A binder for this site on an AsnC/Lrp ligand binding domain-containing protein from Bacillales faced a mixed chemical problem: nonpolar side chains lay among charged ones, and covering the former risked stripping water from the latter. All structures and binding effects here were predicted by computation, with no experimental measurements.

Target sequence: MYNLQAMDESGTIEGYTVKINRAKAGYKLLAFVLVVIDRTEQIPAFRAFVSDCAEVLECHHLAGEYDYLLKVLVEDTGELEKFLSHTLKSVPGVIRSNTMISLSSLKEKWNR

Starting antibody Fv: VH: DVQLVESGGGLVQPGGSRKLSCAASGFTVIWARVHWVRQAPEKGLEWVAYIKGAEDMKYYADTVKGRFTISRDNPKNTLFLQMTSLRSEDTAMYYCARDGKIFFSTNLFLDVWGAGTTVTVSS VL: DIQLTQSPASLAVSLGQRVTISCRASESLFLFNENMLQWYQQKPGQPPKLLIYAASKLASGVPARFSGSGSGTDFSLNIHPVEEDDIAMYFCQQDFSRPPTFGGGTKLEIK

A model of the two together, with the target as the first chain:
Amino acid sequence: MYNLQAMDESGTIEGYTVKINRAKAGYKLLAFVLVVIDRTEQIPAFRAFVSDCAEVLECHHLAGEYDYLLKVLVEDTGELEKFLSHTLKSVPGVIRSNTMISLSSLKEKWNR
Amino acid sequence: DVQLVESGGGLVQPGGSRKLSCAASGFTVIWARVHWVRQAPEKGLEWVAYIKGAEDMKYYADTVKGRFTISRDNPKNTLFLQMTSLRSEDTAMYYCARDGKIFFSTNLFLDVWGAGTTVTVSS
Amino acid sequence: DIQLTQSPASLAVSLGQRVTISCRASESLFLFNENMLQWYQQKPGQPPKLLIYAASKLASGVPARFSGSGSGTDFSLNIHPVEEDDIAMYFCQQDFSRPPTFGGGTKLEIK
């Protein structure tokens, strides 16, 4: 049982919490996105996507209910929204995703 | 394997227009962040524009905003820079460049560059 | 915009000597436990080539005689020992915030 184990059914539900730190208005956003790929034959296309996609810094293959964890960096909340709603959805085989946004308190490195 | 090839440079009169092309191979432009960077004769590098994401997120340097338009033809895996209202200070070598990334780093860097194409705006 | 000031603008050294090139940023480039600063080499008639990323990490295929150091606003590129192949322009670059910007460049010559 992994981080986001409360999957009920339908496979479409995504959960996330967004909080914009006003002191960091000019800072990039770091997000972690869990992804499920529908079928094994779609994995090569997904791997090509993560290799070429500038927003995707890391991709980790998981065991459990989700197949991959993506580390995603974007310039602002608008870019994050476009990544989730358009870029990721355009990748064949991505049938479910769940997003966690880092508010960078671990990465604050003393208020910058 | 990964390659960028610019074309479309040349001589143009002030106030004129020119469209540059950047043909990409070895990667898919729709997913990448791809830039135009220029270098005036005997000067430093100046970032001009980039485009990224499936929704064509486009950003421009203030020096070219309103005059230059970056675009892609995704089926042809090709990037463009449409330049209008050209001025003498736009004379430069124009490079196309793609970001690279490395596991366990949050840095993006320009890892693949084309050889460039020269635009000369002469009076 | 973040300004990057390089020094010196040019220098000439003998083969085998040490070169240190400075890059100073107008604000800190430190984010996510890294510095968002790169160094590029541009040989005459060629496009730039990545040497160093994240201030201190060597790009693939770059000789170990190149090294980077610094953090926050002050950074250095070091070349030791200098070889004839190192005749080039050197640029620092930041991608901490949009727009990405470059330093003014440093010309290295062998005397």

Numbering ran sequentially along the target, heavy chain (HC) and light chain (LC). Each candidate was compared with the reference, the best design up to that point.

The first candidate, HC R33F, replaced a CDR-H1 arginine that formed a salt bridge with target E75. It was predicted to underperform the reference. No reliable binding arrangement emerged, so the cause was uncertain; a rigid ring may have fitted poorly near the target's glutamates.

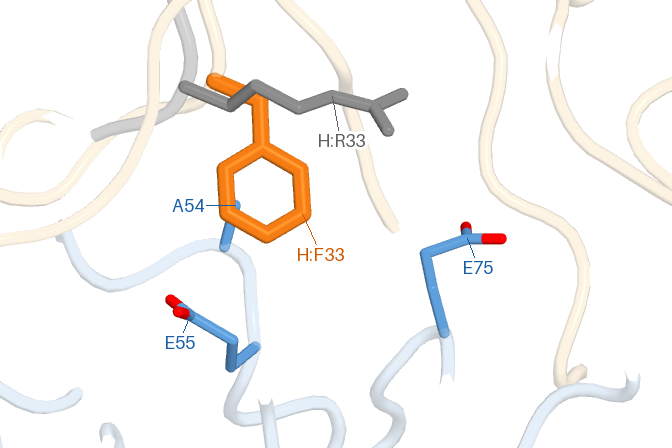
HC R33F near target E55 and E75, with the old side chain gray, the new one orange and the target blue. In every panel, a dashed line is a polar contact in that particular model; some don't hold up in repeat predictions, and the text doesn't count them.

HC Y59K came paired with LC F96W. The tyrosine hydrogen-bonded to target E79, and the phenylalanine grazed target Y27 and K28. The predicted binding outlook was negative. The tryptophan lay against target A25, but the lysine hardly reached E79, and LC R98 lost its salt bridge there. Weaker pairing with E79 was a plausible cause, though neither change was tested alone.

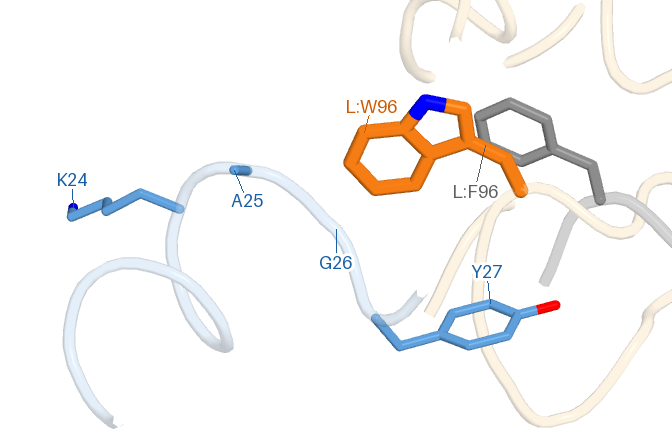
LC F96W near target A25 and Y27.

HC R33I and HC G53A altered the arginine paired with target E75 and a CDR-H2 glycine that skimmed target E55 and T87. Versus the reference, this variant was predicted to bind about equally well. The isoleucine met target A54 and E55, and the alanine met T87. The E75 salt bridge appeared replaceable, at least in this combination.

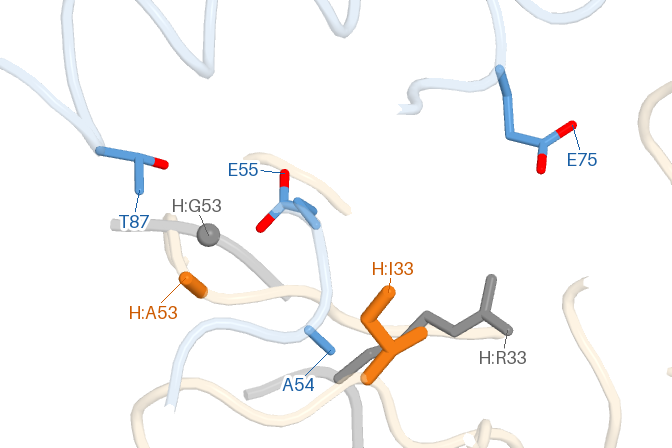
HC R33I and G53A near target A54, E55, E75 and T87.

HC G53F put a ring on that same glycine, beside target E55 and T87. The candidate was predicted to outperform the reference. The phenylalanine nestled among target C53, E55, V74, K82, F83 and T87, and hydrogen bonding with T87 involved its backbone. HC D56 gained a salt bridge to K82, while HC R33 lost its bridge to E75. Filling a largely nonpolar pocket probably outweighed that loss, and the change was kept.

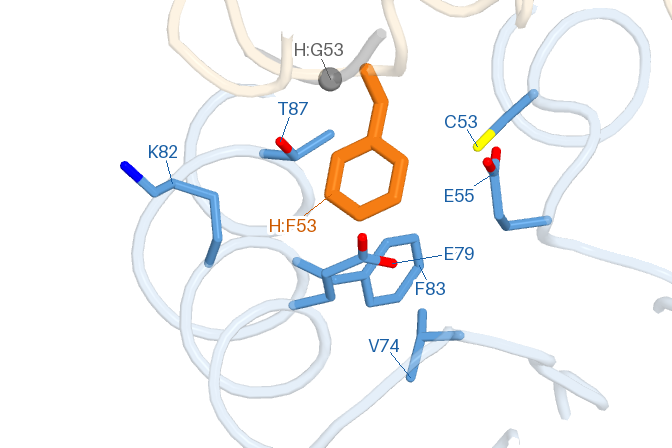
HC G53F among target C53, V74, F83 and T87.

HC F53R replaced this pocket ring, while LC L31Y replaced a leucine resting on target K28. The predicted outlook was strongly negative. The complex could not be modelled with confidence. Burying a charge among nonpolar groups would be costly, but the tyrosine could also have contributed.

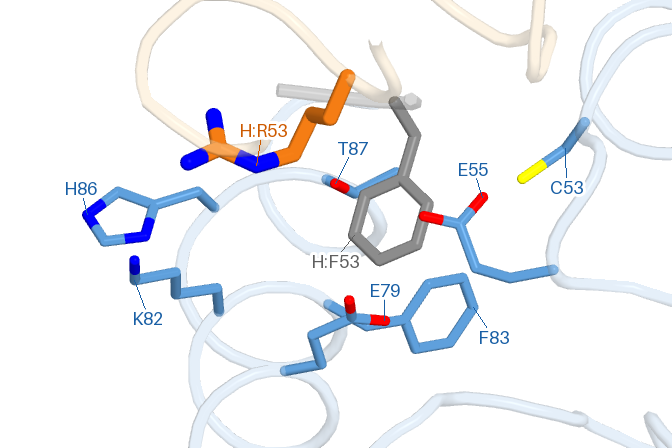
HC F53R near target E55, F83 and T87.

LC S97T added a methyl group to a CDR-L3 serine with no lasting target contact. Predicted binding roughly matched the reference. The threonine only brushed target G26, presumably too little to matter.

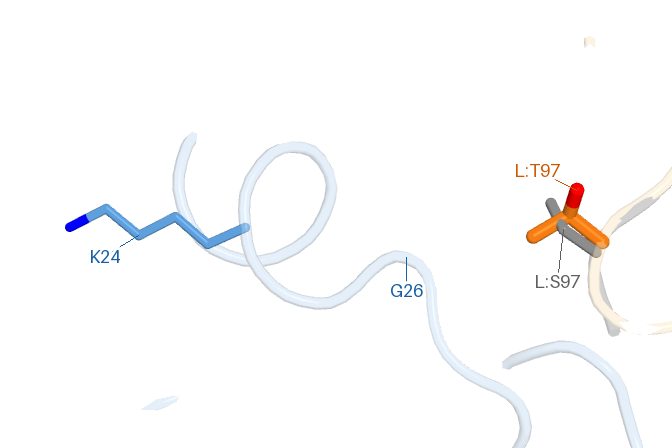
LC S97T near target K24 and G26.

HC F27W enlarged a ring in marginal contact with target D52. The candidate was predicted to perform like the reference. The tryptophan found no steady partner, and HC T28 lost its backbone hydrogen bond to D52, apparently at little cost.

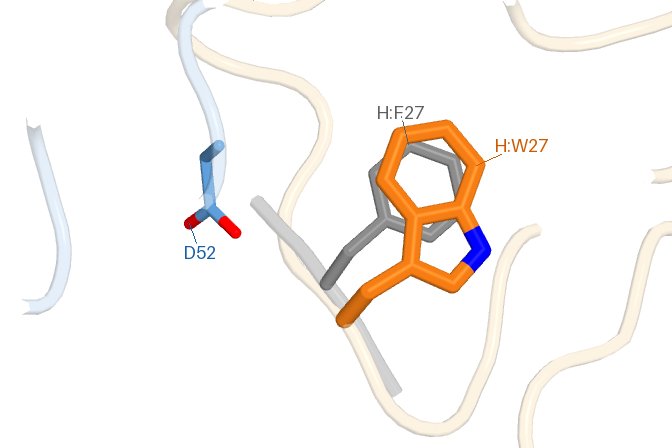
HC F27W near target D52.

HC D99L replaced a CDR-H3 aspartate that scarcely met target A54. The computed outlook was positive. The leucine settled against A54, and HC W31 gained contacts with target S90 and P92. A hydrocarbon probably suited the alanine's methyl group better than a carboxylate, especially with acidic target E55 next door. This change was carried forward too.

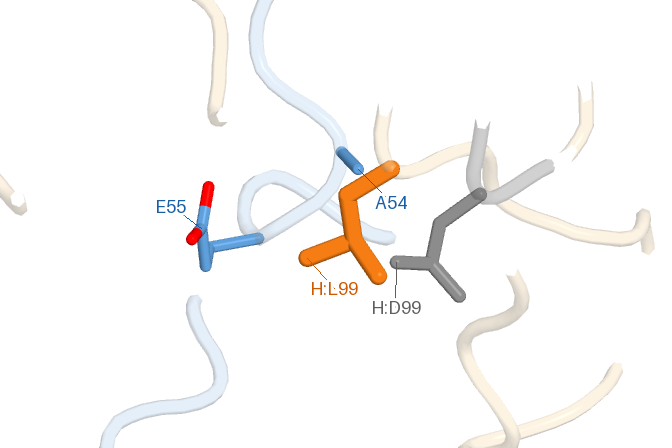
HC D99L beside target A54 and E55.

HC K101R and HC T106W were tried together. The lysine hydrogen-bonded to the backbone of target V50, C53 and V56, and the threonine rested on target L57. This variant was predicted to be a much weaker binder than the reference. The tryptophan spread over target L30, L57, K71 and L73, but the arginine kept only the V56 hydrogen bond. Lysine's compact ammonium group may have fitted the backbone carbonyls better than a flat guanidinium, although crowding by tryptophan was also possible.

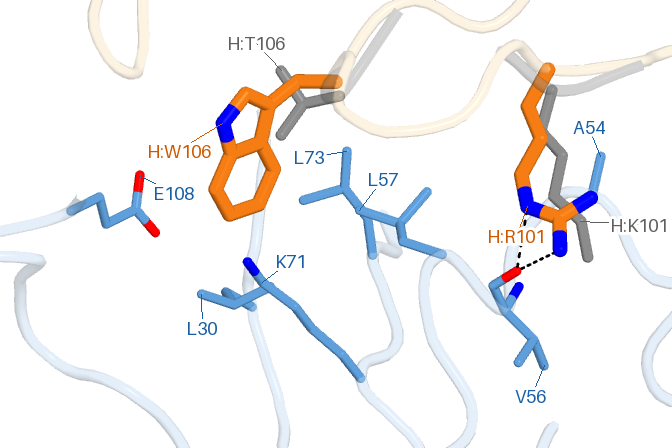
HC K101R and T106W near target V56, L57 and L73.

HC L108V shortened a leucine touching target A54 and L73. The candidate was predicted to underperform the reference. Valine retained A54 but lost L73, and the backbone hydrogen bond from HC F53 to target T87 disappeared. Leucine's reach and shape seemed to matter.

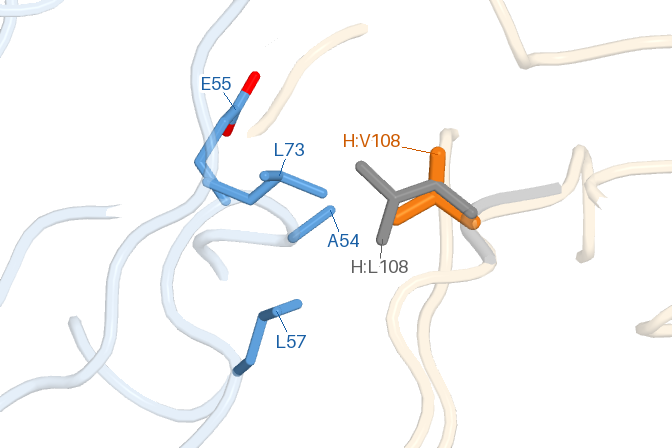
HC L108V near target A54 and L73.

HC R33Q removed the charge from an arginine that by then formed a salt bridge with target E55. The predicted outlook was neutral. Glutamine hydrogen-bonded to E55 instead, suggesting that an uncharged donor sufficed.

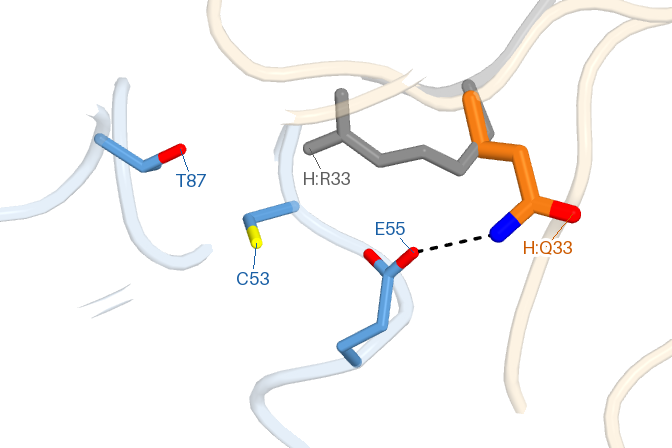
HC R33Q beside target E55.

HC L108Y enlarged the leucine against target A54 and L73, while LC F96I replaced a ring then lying on target Y27. Versus the reference, this variant was modelled as the weaker binder. The tyrosine added contacts with target E55 and L57 and a hydrogen bond to the L73 backbone. However, the isoleucine lost Y27, and the bond between HC F53 and target T87 again vanished. Extra contacts did not ensure a gain, and either change could have been responsible.

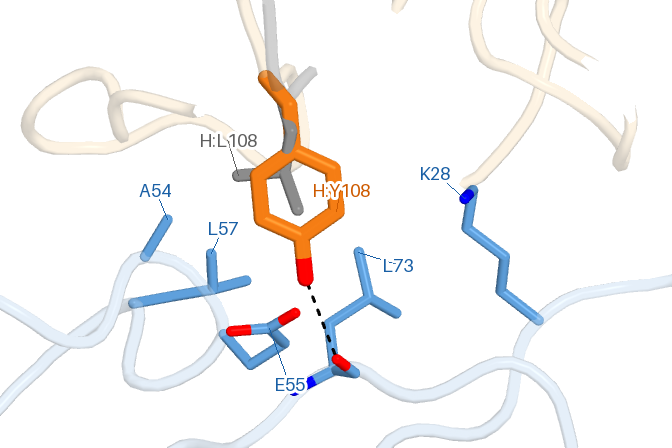
HC L108Y near target A54, E55, L57 and L73.

HC R33T and HC F104G trimmed the arginine paired with target E55 and a CDR-H3 ring lying on target W110. The candidate was predicted to outperform the reference. Threonine hydrogen-bonded to E55, HC K52 formed a salt bridge with it, and the glycine just grazed target E58. Less bulk may have let the loops settle, but the contacts did not clearly explain the gain or apportion it. Both changes were kept.

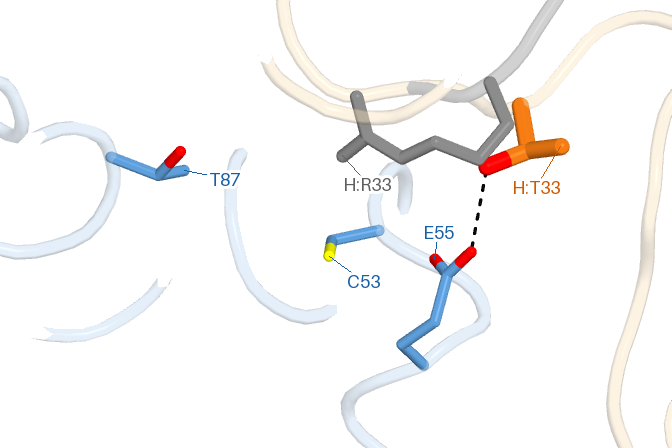
HC R33T near target C53, E55 and T87.

HC A32S added a hydroxyl to an alanine at the fringe of target D52. The computed outlook was neutral. Serine hydrogen-bonded to the D52 backbone, perhaps merely replacing a bond to water.

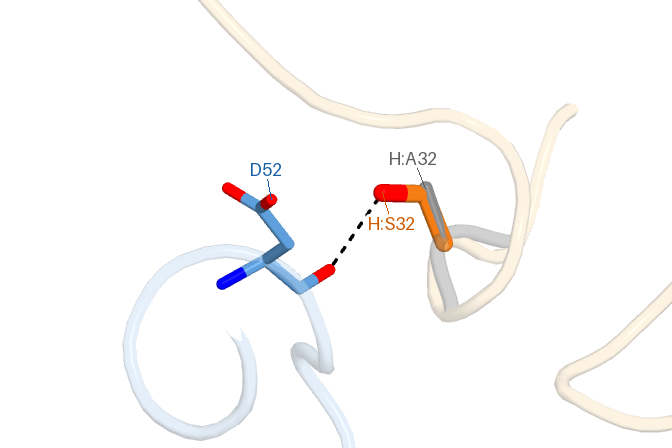
HC A32S beside target D52.

HC F53G removed the ring seated among target C53, E55, V74, F83 and T87. This variant was predicted to bind more weakly than the reference. Glycine kept only a faint touch on T87, and HC D56 lost its salt bridge to target K82, supporting the inference that the filled pocket anchored CDR-H2.

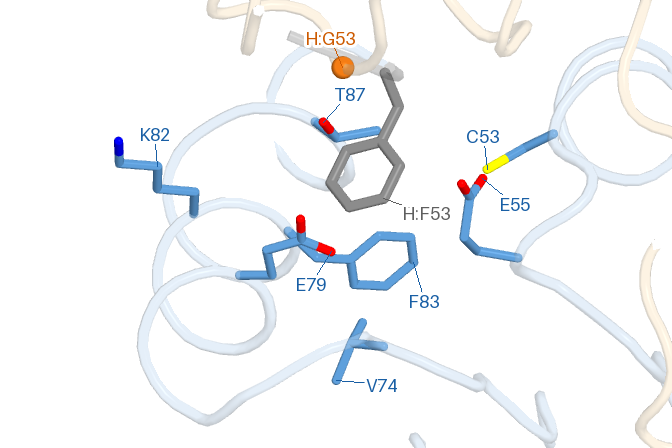
HC F53G near target C53, V74, F83 and T87.

The best design overall carried HC R33T, G53F, D99L and F104G. It was predicted to bind far better than the start, with a confidently modelled interface.

Final sequence: VH: DVQLVESGGGLVQPGGSRKLSCAASGFTVIWATVHWVRQAPEKGLEWVAYIKFAEDMKYYADTVKGRFTISRDNPKNTLFLQMTSLRSEDTAMYYCARLGKIFGSTNLFLDVWGAGTTVTVSS VL: DIQLTQSPASLAVSLGQRVTISCRASESLFLFNENMLQWYQQKPGQPPKLLIYAASKLASGVPARFSGSGSGTDFSLNIHPVEEDDIAMYFCQQDFSRPPTFGGGTKLEIK

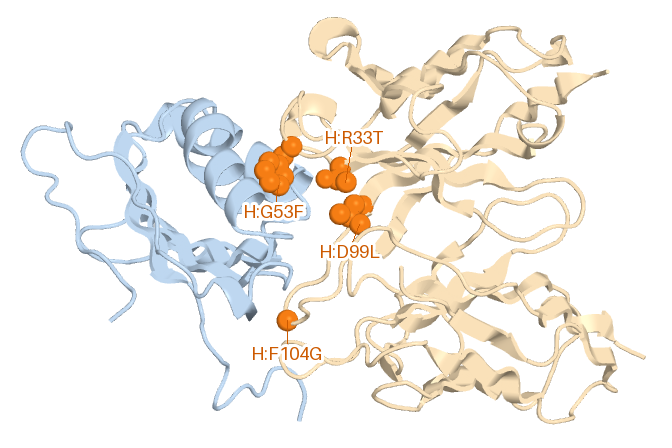
The final complex, with the target pale blue, the binder pale orange and changed side chains as orange spheres.

For this target, the predictions favored well-fitted nonpolar side chains: phenylalanine at HC 53 in the pocket by target V74 and F83, leucine at HC 99 against target A54, and leucine at HC 108 reaching target L73. They also favored a small hydrogen-bond donor at HC 33 for target E55, alongside glycine at HC 104. The favored design retained HC K101 against the target backbone, HC D56 against target K82, and HC K52, HC Y59 and LC R98 around target E79, with HC W31 and LC F32 supplying further aromatic contact.

The predictions argued against phenylalanine at HC 33, an empty pocket at HC 53 and valine at HC 108. Less certainly, because the changes came in pairs, they discouraged charge in that pocket, extra bulk at HC 101, 106 or 108, and replacement of HC Y59 or LC F96.